The target was the 60S ribosomal protein L22 of Candidatus Lokiarchaeota archaeon, with the sequence: MSETKTITINIKASGTTSKWKDEYTNDLMRSISEMLPHVDVNRKGNELELTAPANFSNRTIKLRIKKFLHQKGLKDKFRPVSYRADDKIGYMVIEKKIIELSYY

The starting binder was a nanobody, numbered sequentially along its chain: QVQLQESGGGLVQAGGSLRLSCAASGNISLVLNRGWYRQAPGKEREFVAAISFGGVTDYADSVKGRFTISRDNAKNTVYLQMNSLKPEDTAVYYCASASGKYWGQGTQVTVSS

Co-folded model of the target and the binder:
């Protein structure tokens, strides 16, 4: 029972564009807390630090982020990608790029 | 700092019922998701039930159908309704945060045959 792991969600979008509102980070934290009974969430600036059992599937977090973005009407603007930095492992929320036609 | 306080334990005859309560005080944001664990004499602590802030639940197979976890968010309290109690349910029951970082002191449940 005592074995746990940390999964980090880095909100890269909050440092690169005004399209990600600060309250979206708190809303994502609440969505995770509301739906995943075995996960604790703590916000540290532009990161969410999740604590979960060691055998917890990290992909469940990716899917929860995707569902949150869809429910918030943000799936066309943002997506989660794999994230690894120093001793942190998890996901990073990044802005989707809009491809514009190159002429006209 | 956050504190978890269990109550509702006691002695009950087999087939009986008890309701445990877990009240949170202090920094409640650290213990939004909560669960119940139990430890019988000479055995390792085991998972019993968990509930998310939104009411999503999970149960150990040994208690499914007999125990119900619930919450009253206005009171910052999580409950464990234990029905059809058996002598093997005898243990100290602990309330804990979902990840197991914060724990209450435990409450004794004793089921006599």
């Amino acid at each position: 029972m005592s074995e746990t792991k940390t999964i980090t969600i880095n909100i890269k979008a909050s440092g690169t564009t005004s399209k990600w509102k600060d309250e979206y980070t708190n809303d994502l934290m609440r969505s995770i807390s509301e739906m995943l009974p075995h996960v604790d969430v703590n916000r540290k600036g532009n990161e969410l630090e999740l604590t979960a059992p060691a055998n917890f599937s990290n992909r469940t977090i990716k899917l929860r982020i995707k569902k949150f973005l869809h429910q918030k009407g943000l799936k066309d603007k943002f997506r989660p990608v794999s994230y690894r930095a120093d001793d942190k492992i998890g996901y990073m929320v990044i802005e989707k790029k809009i491809i514009e036609l190159s002429y006209y | 700092q956050v504190q978890l306080q269990e109550s509702g334990g006691g002695l009950v005859q087999a087939g009986g019922s008890l309701r445990l309560s877990c009240a949170a005080s202090g920094n409640i944001s650290l213990v939004l998701n909560r669960g119940w664990y139990r430890q019988a004499p000479g055995k390792e602590r085991e998972f019993v039930a968990a509930i998310s802030f939104g009411g999503v639940t999970d149960y150990a197979d040994s208690v499914k159908g007999r125990f119900t976890i619930s919450r009253d968010n206005a009171k910052n309290t999580v409950y464990l309704q234990m029905n059809s109690l058996k002598p093997e349910d005898t243990a100290v029951y602990y309330c804990a945060s979902a990840s197991g970082k914060y724990w209450g002191q435990g409450t004794q449940v004793t089921v006599s045959s």

All structures and binding outcomes described here were computed, not measured.

## Variant 1: S97Y/S99N

The S97Y/S99N variant was set against the starting design, the first reference, and its predicted binding was far inferior. In the binder's CDR3, S99 had hydrogen-bonded to target D40 and rested against D40 and T51, while S97 had only grazed D40. The variant could not be placed reliably on the target, and neither replacement could be blamed alone.

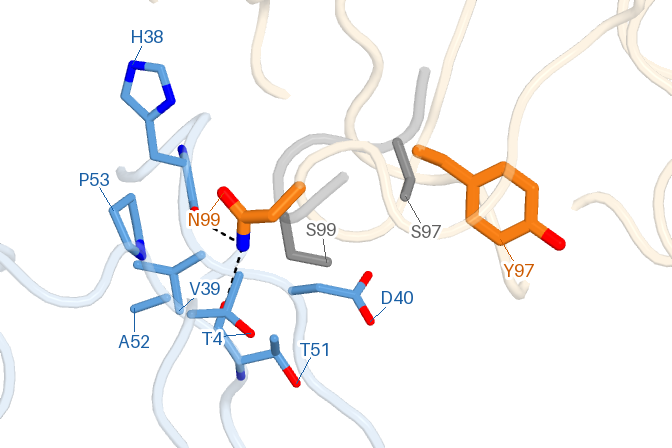
S97Y/S99N beside target H38, D40 and T51, with old side chains in gray, new ones in orange and target residues in blue. Throughout, dashed lines are the polar contacts of just the one model drawn; the discussion ignores those that don't recur across predictions.

## Variant 2: S52D

For S52D, in CDR2, the computed verdict was a strong destabilization of binding. The serine had hydrogen-bonded to the backbone of target E34 and lain against target P37; with aspartate, no dependable binding mode emerged. A carboxylate cannot donate a hydrogen bond as a hydroxyl does, and its charge was probably unwelcome beside E34.

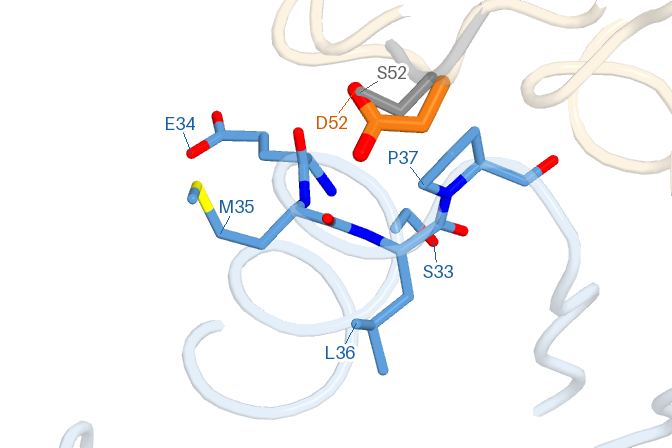
S52D, laid onto the earlier design's pose, with target E34, M35 and P37.

## Variant 3: A98P

The CDR3 replacement A98P amounted to a predicted upgrade to binding and became the reference. Alanine had contacted only target H38, whereas proline covered H38, V39 and D40. Elsewhere, binder L32 and F53 gained packing against target S33, and binder S52 against target M35. The ring plausibly supplied extra surface while holding the loop in a suitable shape.

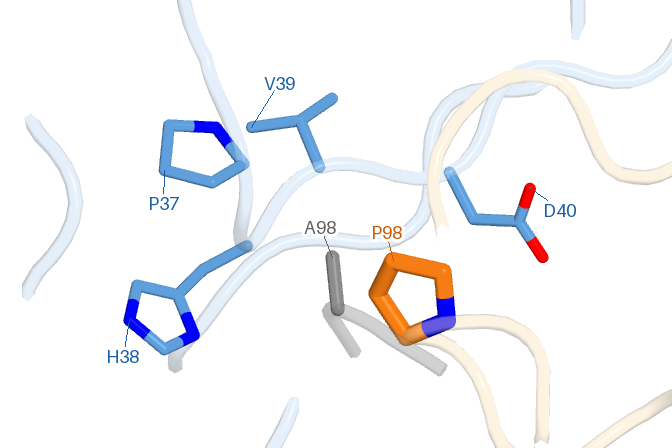
A98P alongside target P37, H38, V39 and D40.

## Variant 4: I51Y

Compared with the new reference, I51Y was predicted to bind less well. Either residue at this CDR2 position only brushed target P37. However, binder F53 lost its backbone hydrogen bond with target S33, and binder L32 and S52 lost their newly gained contacts, suggesting that the bulky ring disturbed its neighbours.

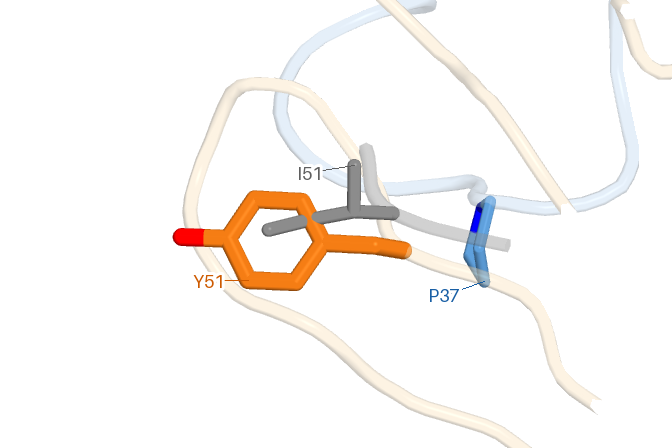
I51Y shown with target P37.

## Variant 5: G54R/S97P

The pair G54R/S97P was computed to be severely destabilizing for binding. In the reference, G54 of CDR2 had shared a backbone hydrogen bond with target E34, and S97 of CDR3 had hydrogen-bonded to target D40. No credible complex was obtained. Losing either glycine's conformational freedom or serine's hydroxyl could have been responsible.

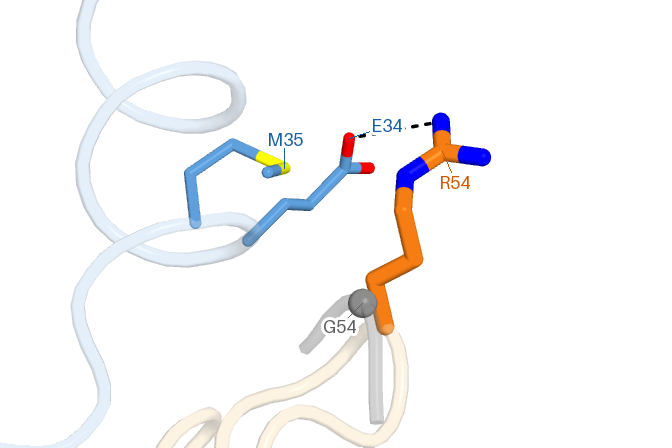
G54R near target E34 and M35.

## Variant 6: V56R

V56R represented a downgrade in modelled binding. The CDR2 valine had lain across target M35 and P37, but arginine kept only M35, and binder S52 lost its own contact with that methionine. This nonpolar patch appeared to suit a compact hydrophobic side chain better than a long, charged one.

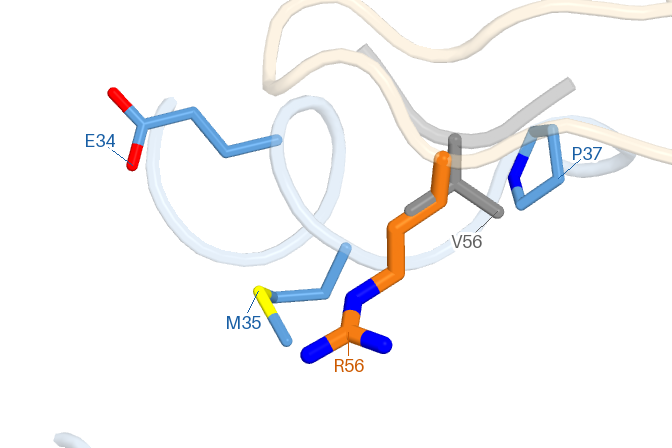
V56R with target E34, M35 and P37.

## Variant 7: G55D/Y102F

When G55D/Y102F was weighed against the reference, their predicted binding was about the same, and the pair was not kept. G55 in CDR2 had been marginally close to target E34, and aspartate made no persistent contact; nor did either aromatic residue at CDR3 position 102. Binder S52 lost its packing against target M35, but the peripheral location of both replacements probably explained the tolerance.

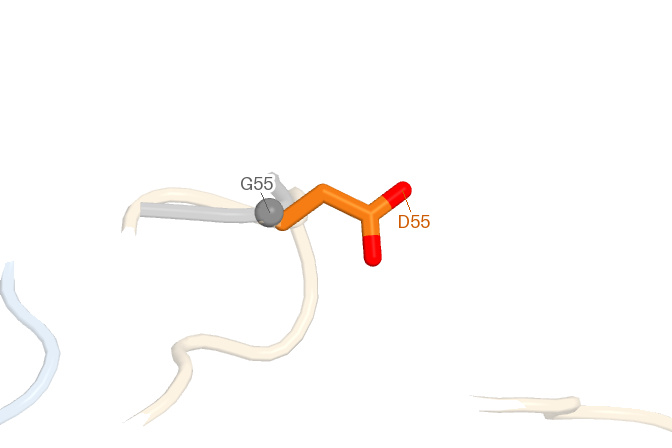
G55D, with no target residue close enough to be drawn.

## Variant 8: S52T

The prediction for S52T was a large loss of binding. Threonine preserved the hydrogen bond to the backbone of target E34 and touched E34, L36 and P37, though no longer M35. Its binder neighbours F53 and G54 lost their backbone hydrogen bonds with target S33 and E34, respectively. One added methyl group seemed enough to prise the closely paired backbones apart.

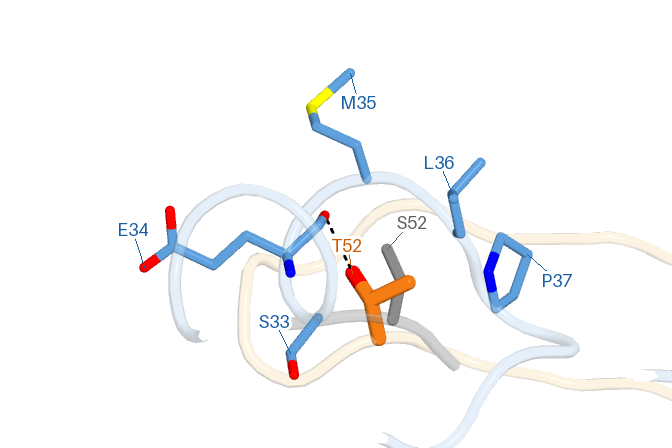
S52T against the target segment from S33 to P37.

## Variant 9: N33E/Y102F

N33E/Y102F was a major downgrade in predicted binding. In CDR1, N33 had hydrogen-bonded to the backbone of target S33, L36 and V39, and the variant had no reliable placement. Y102F had been tolerated alongside G55D, so suspicion fell on glutamate, which adds a charge and lacks the amide's hydrogen-bond donor, although it was not tested alone.

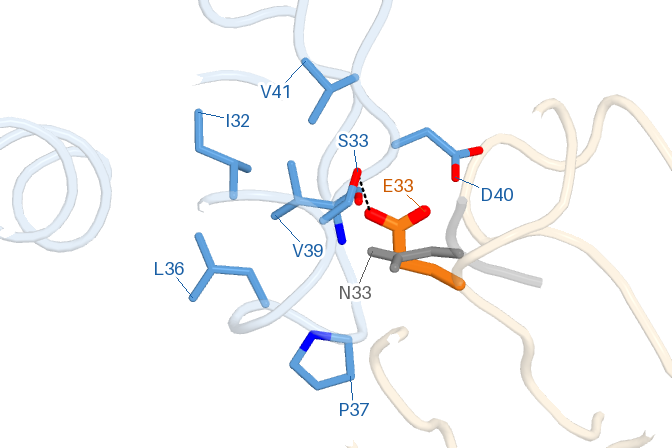
N33E among target S33, L36, P37 and V39.

## Variant 10: A50V/P98R

Set beside the reference, A50V/P98R showed inferior computed binding. Valine in CDR2 packed against target P37 and H38, which alanine had scarcely reached, and arginine in CDR3 hydrogen-bonded to target H38 and, through its backbone, D40. However, proline's contact with target V39 disappeared, binder S52 and V56 released target M35, and binder S97 lost its bond to D40. These losses apparently outweighed the gains, though the two replacements could not be separated.

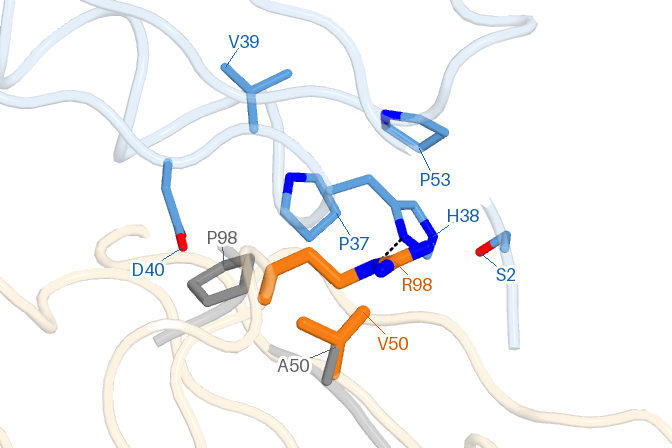
A50V/P98R with target P37, H38, V39 and D40.

## Variant 11: L30T/N33M

The CDR1 pair L30T/N33M was predicted to destabilize binding greatly. Threonine made fuller contact with target N42 than leucine had, while methionine lay against target S33 and P37 without any of asparagine's hydrogen bonds. Binder A50 gained packing, but L32 and P98 lost some. As with N33E, the missing amide was the likely, though unisolated, cause.

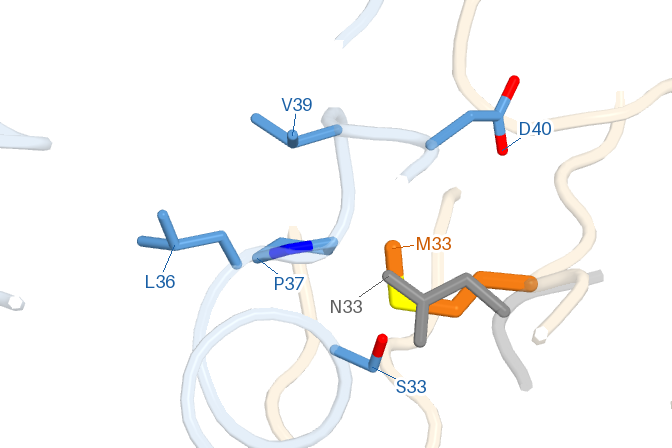
N33M beside target S33, L36, P37 and V39.

## Variant 12: S99Q

S99Q counted as an upgrade to modelled binding and joined A98P in the reference. Serine had contacted target D40 and T51. Glutamine reached target T4, T51 and A52, hydrogen-bonded to the backbone of target H38, and held D40 through its own backbone. Binder P98 also gained target P37, although binder S97 lost its bond to D40. The longer polar side chain seemed able to span strand surface beyond serine's reach.

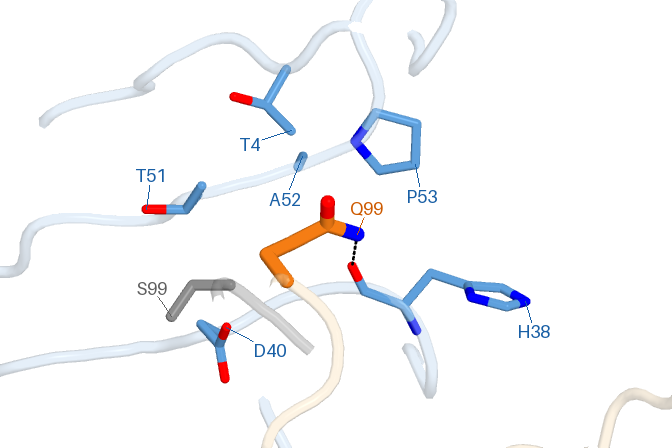
S99Q with target T4, H38, D40, T51 and A52.

## Variant 13: P98G

Against this updated reference, the predicted binding of P98G was much poorer. Proline had packed along target P37 to D40, whereas glycine offered only a backbone hydrogen bond to D40. Among other changes, binder Q99 lost target T4, and binder K101 lost its salt bridge with target E49. Removing the ring probably cost both surface and CDR3 rigidity.

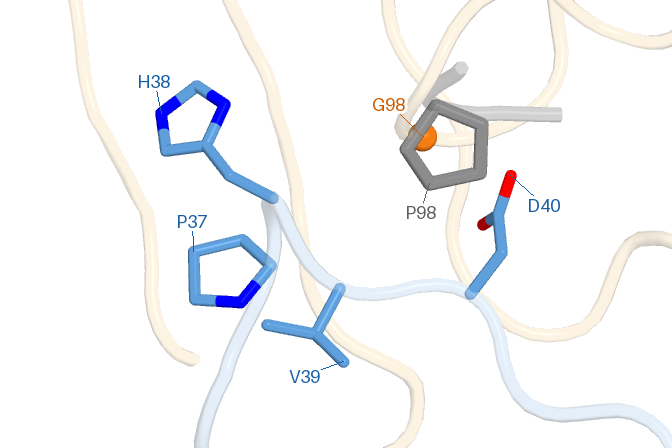
P98G alongside target residues P37 to D40.

## Variant 14: I51F

For I51F, the computed verdict was a marked destabilization of binding. Phenylalanine, like isoleucine, hardly reached target P37, and the only loss was the contact between binder S52 and target M35. The contacts did not explain so large an effect, though with I51Y it suggested that aromatic rings fitted poorly here.

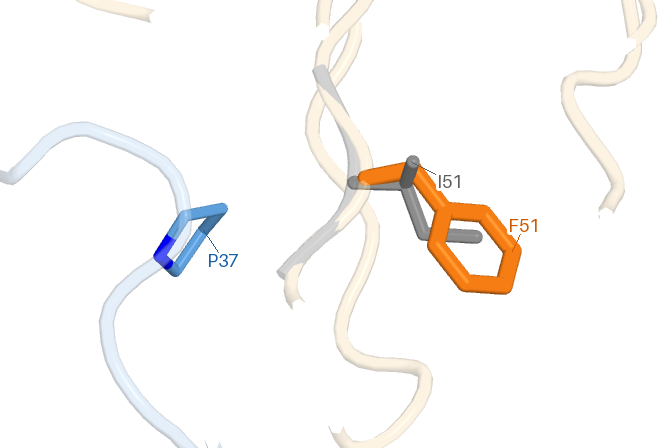
I51F shown with target P37.

## Variant 15: L30S

L30S emerged as a predicted upgrade and was carried into the reference. The CDR1 leucine had skimmed target N42, and serine made similarly faint contact with V41 and N42. Binder A50 and F53 gained packing against target P37 and R30, respectively, and binder S97 recovered its bond to target D40. Conversely, binder N33 lost its bond to target S33, and binder F53 and P98 each shed some packing. This mixed exchange left the improvement without a clear explanation.

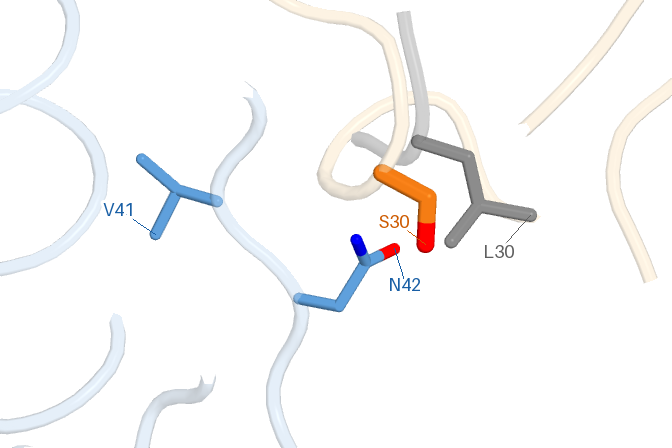
L30S near target V41 and N42.

## Variant 16: P98K

P98K was compared with that reference, and its expected binding was far weaker. Proline had rested on target P37 and H38, but lysine yielded no trustworthy arrangement of the complex. Together with the alanine, glycine and arginine designs, this suggested that the position favored a compact, constrained ring over flexibility or length.

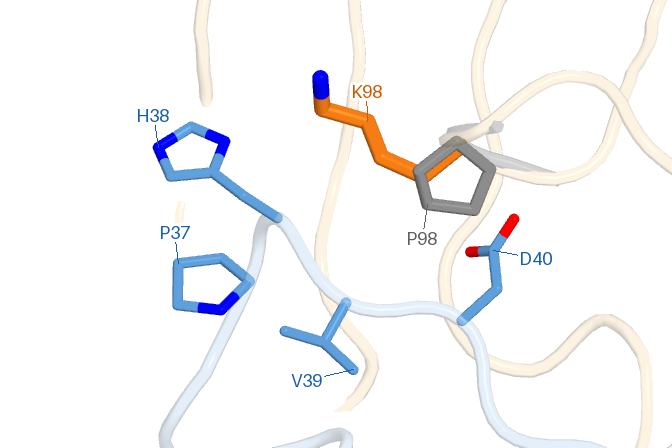
P98K with target P37, H38, V39 and D40.

## Variant 17: F53L/K101I

The pair F53L/K101I was computed to stabilize binding and was retained. In CDR2, leucine kept phenylalanine's packing against target R30 and S33 and its backbone bond with S33. In CDR3, isoleucine gave up lysine's salt bridge with target E49 and backbone bond to target D40, but packed against T51 as well as D40.

Binder N33 regained its bond to target S33, and binder P98 and Q99 recovered target V39 and T4, respectively. Packing of binder Y37 against target M1, and of Q99 against D40, was lost. Better overall seating may have outweighed the lost polar contacts, but neither replacement could be credited alone.

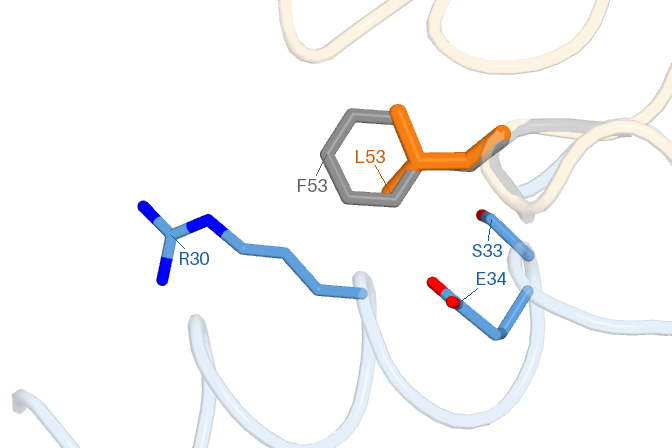
F53L beside target R30, S33 and E34.

## The final design and the target's preferences

The best design carried L30S/F53L/A98P/S99Q/K101I and was predicted to bind far better than the start, with a confidently modelled interface.

Its sequence was: QVQLQESGGGLVQAGGSLRLSCAASGNISSVLNRGWYRQAPGKEREFVAAISLGGVTDYADSVKGRFTISRDNAKNTVYLQMNSLKPEDTAVYYCASPQGIYWGQGTQVTVSS

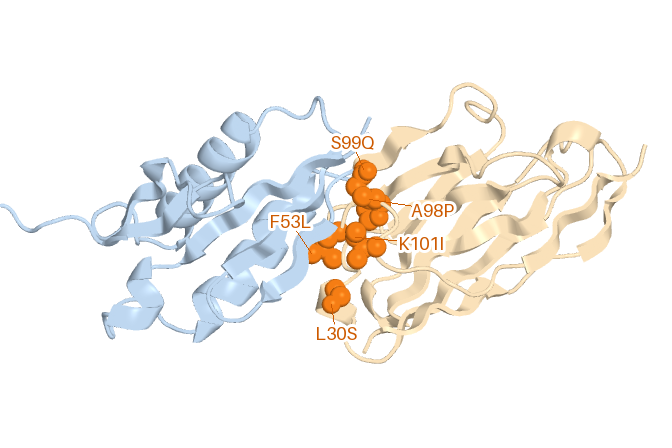
The whole final complex, with the target in pale blue, the binder in pale orange and side chains that differ from the start as orange spheres.

The predictions favored a binder that followed the target from the helix bearing R30 and S33, across the P37 and H38 loop, to the strand at D40 and N42. Much of this recognition involved the target's backbone, which was engaged by the amide of binder N33, the small hydroxyl side chain of S52, and the main chain of L53 and G54. Around these bonds, nonpolar binder residues supplied packing: L32 and L53 against target R30 and S33, V56 against target M35 and P37, A50 against P37, and F47 against target H38, which also hydrogen-bonded to binder D58.

In CDR3, the predictions favored a rigid proline at 98 and a long, neutral amide at 99, with I101 supported only in combination with L53. Serine was preferred to leucine at binder position 30. In the final model, S30 and Y102 hydrogen-bonded to target N42, and S97 to target D40.

The predictions disfavored charge or branching at binder position 52, aromatic rings at 51, arginine at 56, and glycine or lysine at 98. Replacing N33, G54 or S97 also appeared risky, although that evidence came only from paired replacements. Overall, new side-chain contacts did not appear to compensate when the network of hydrogen bonds to the target's backbone was substantially disrupted.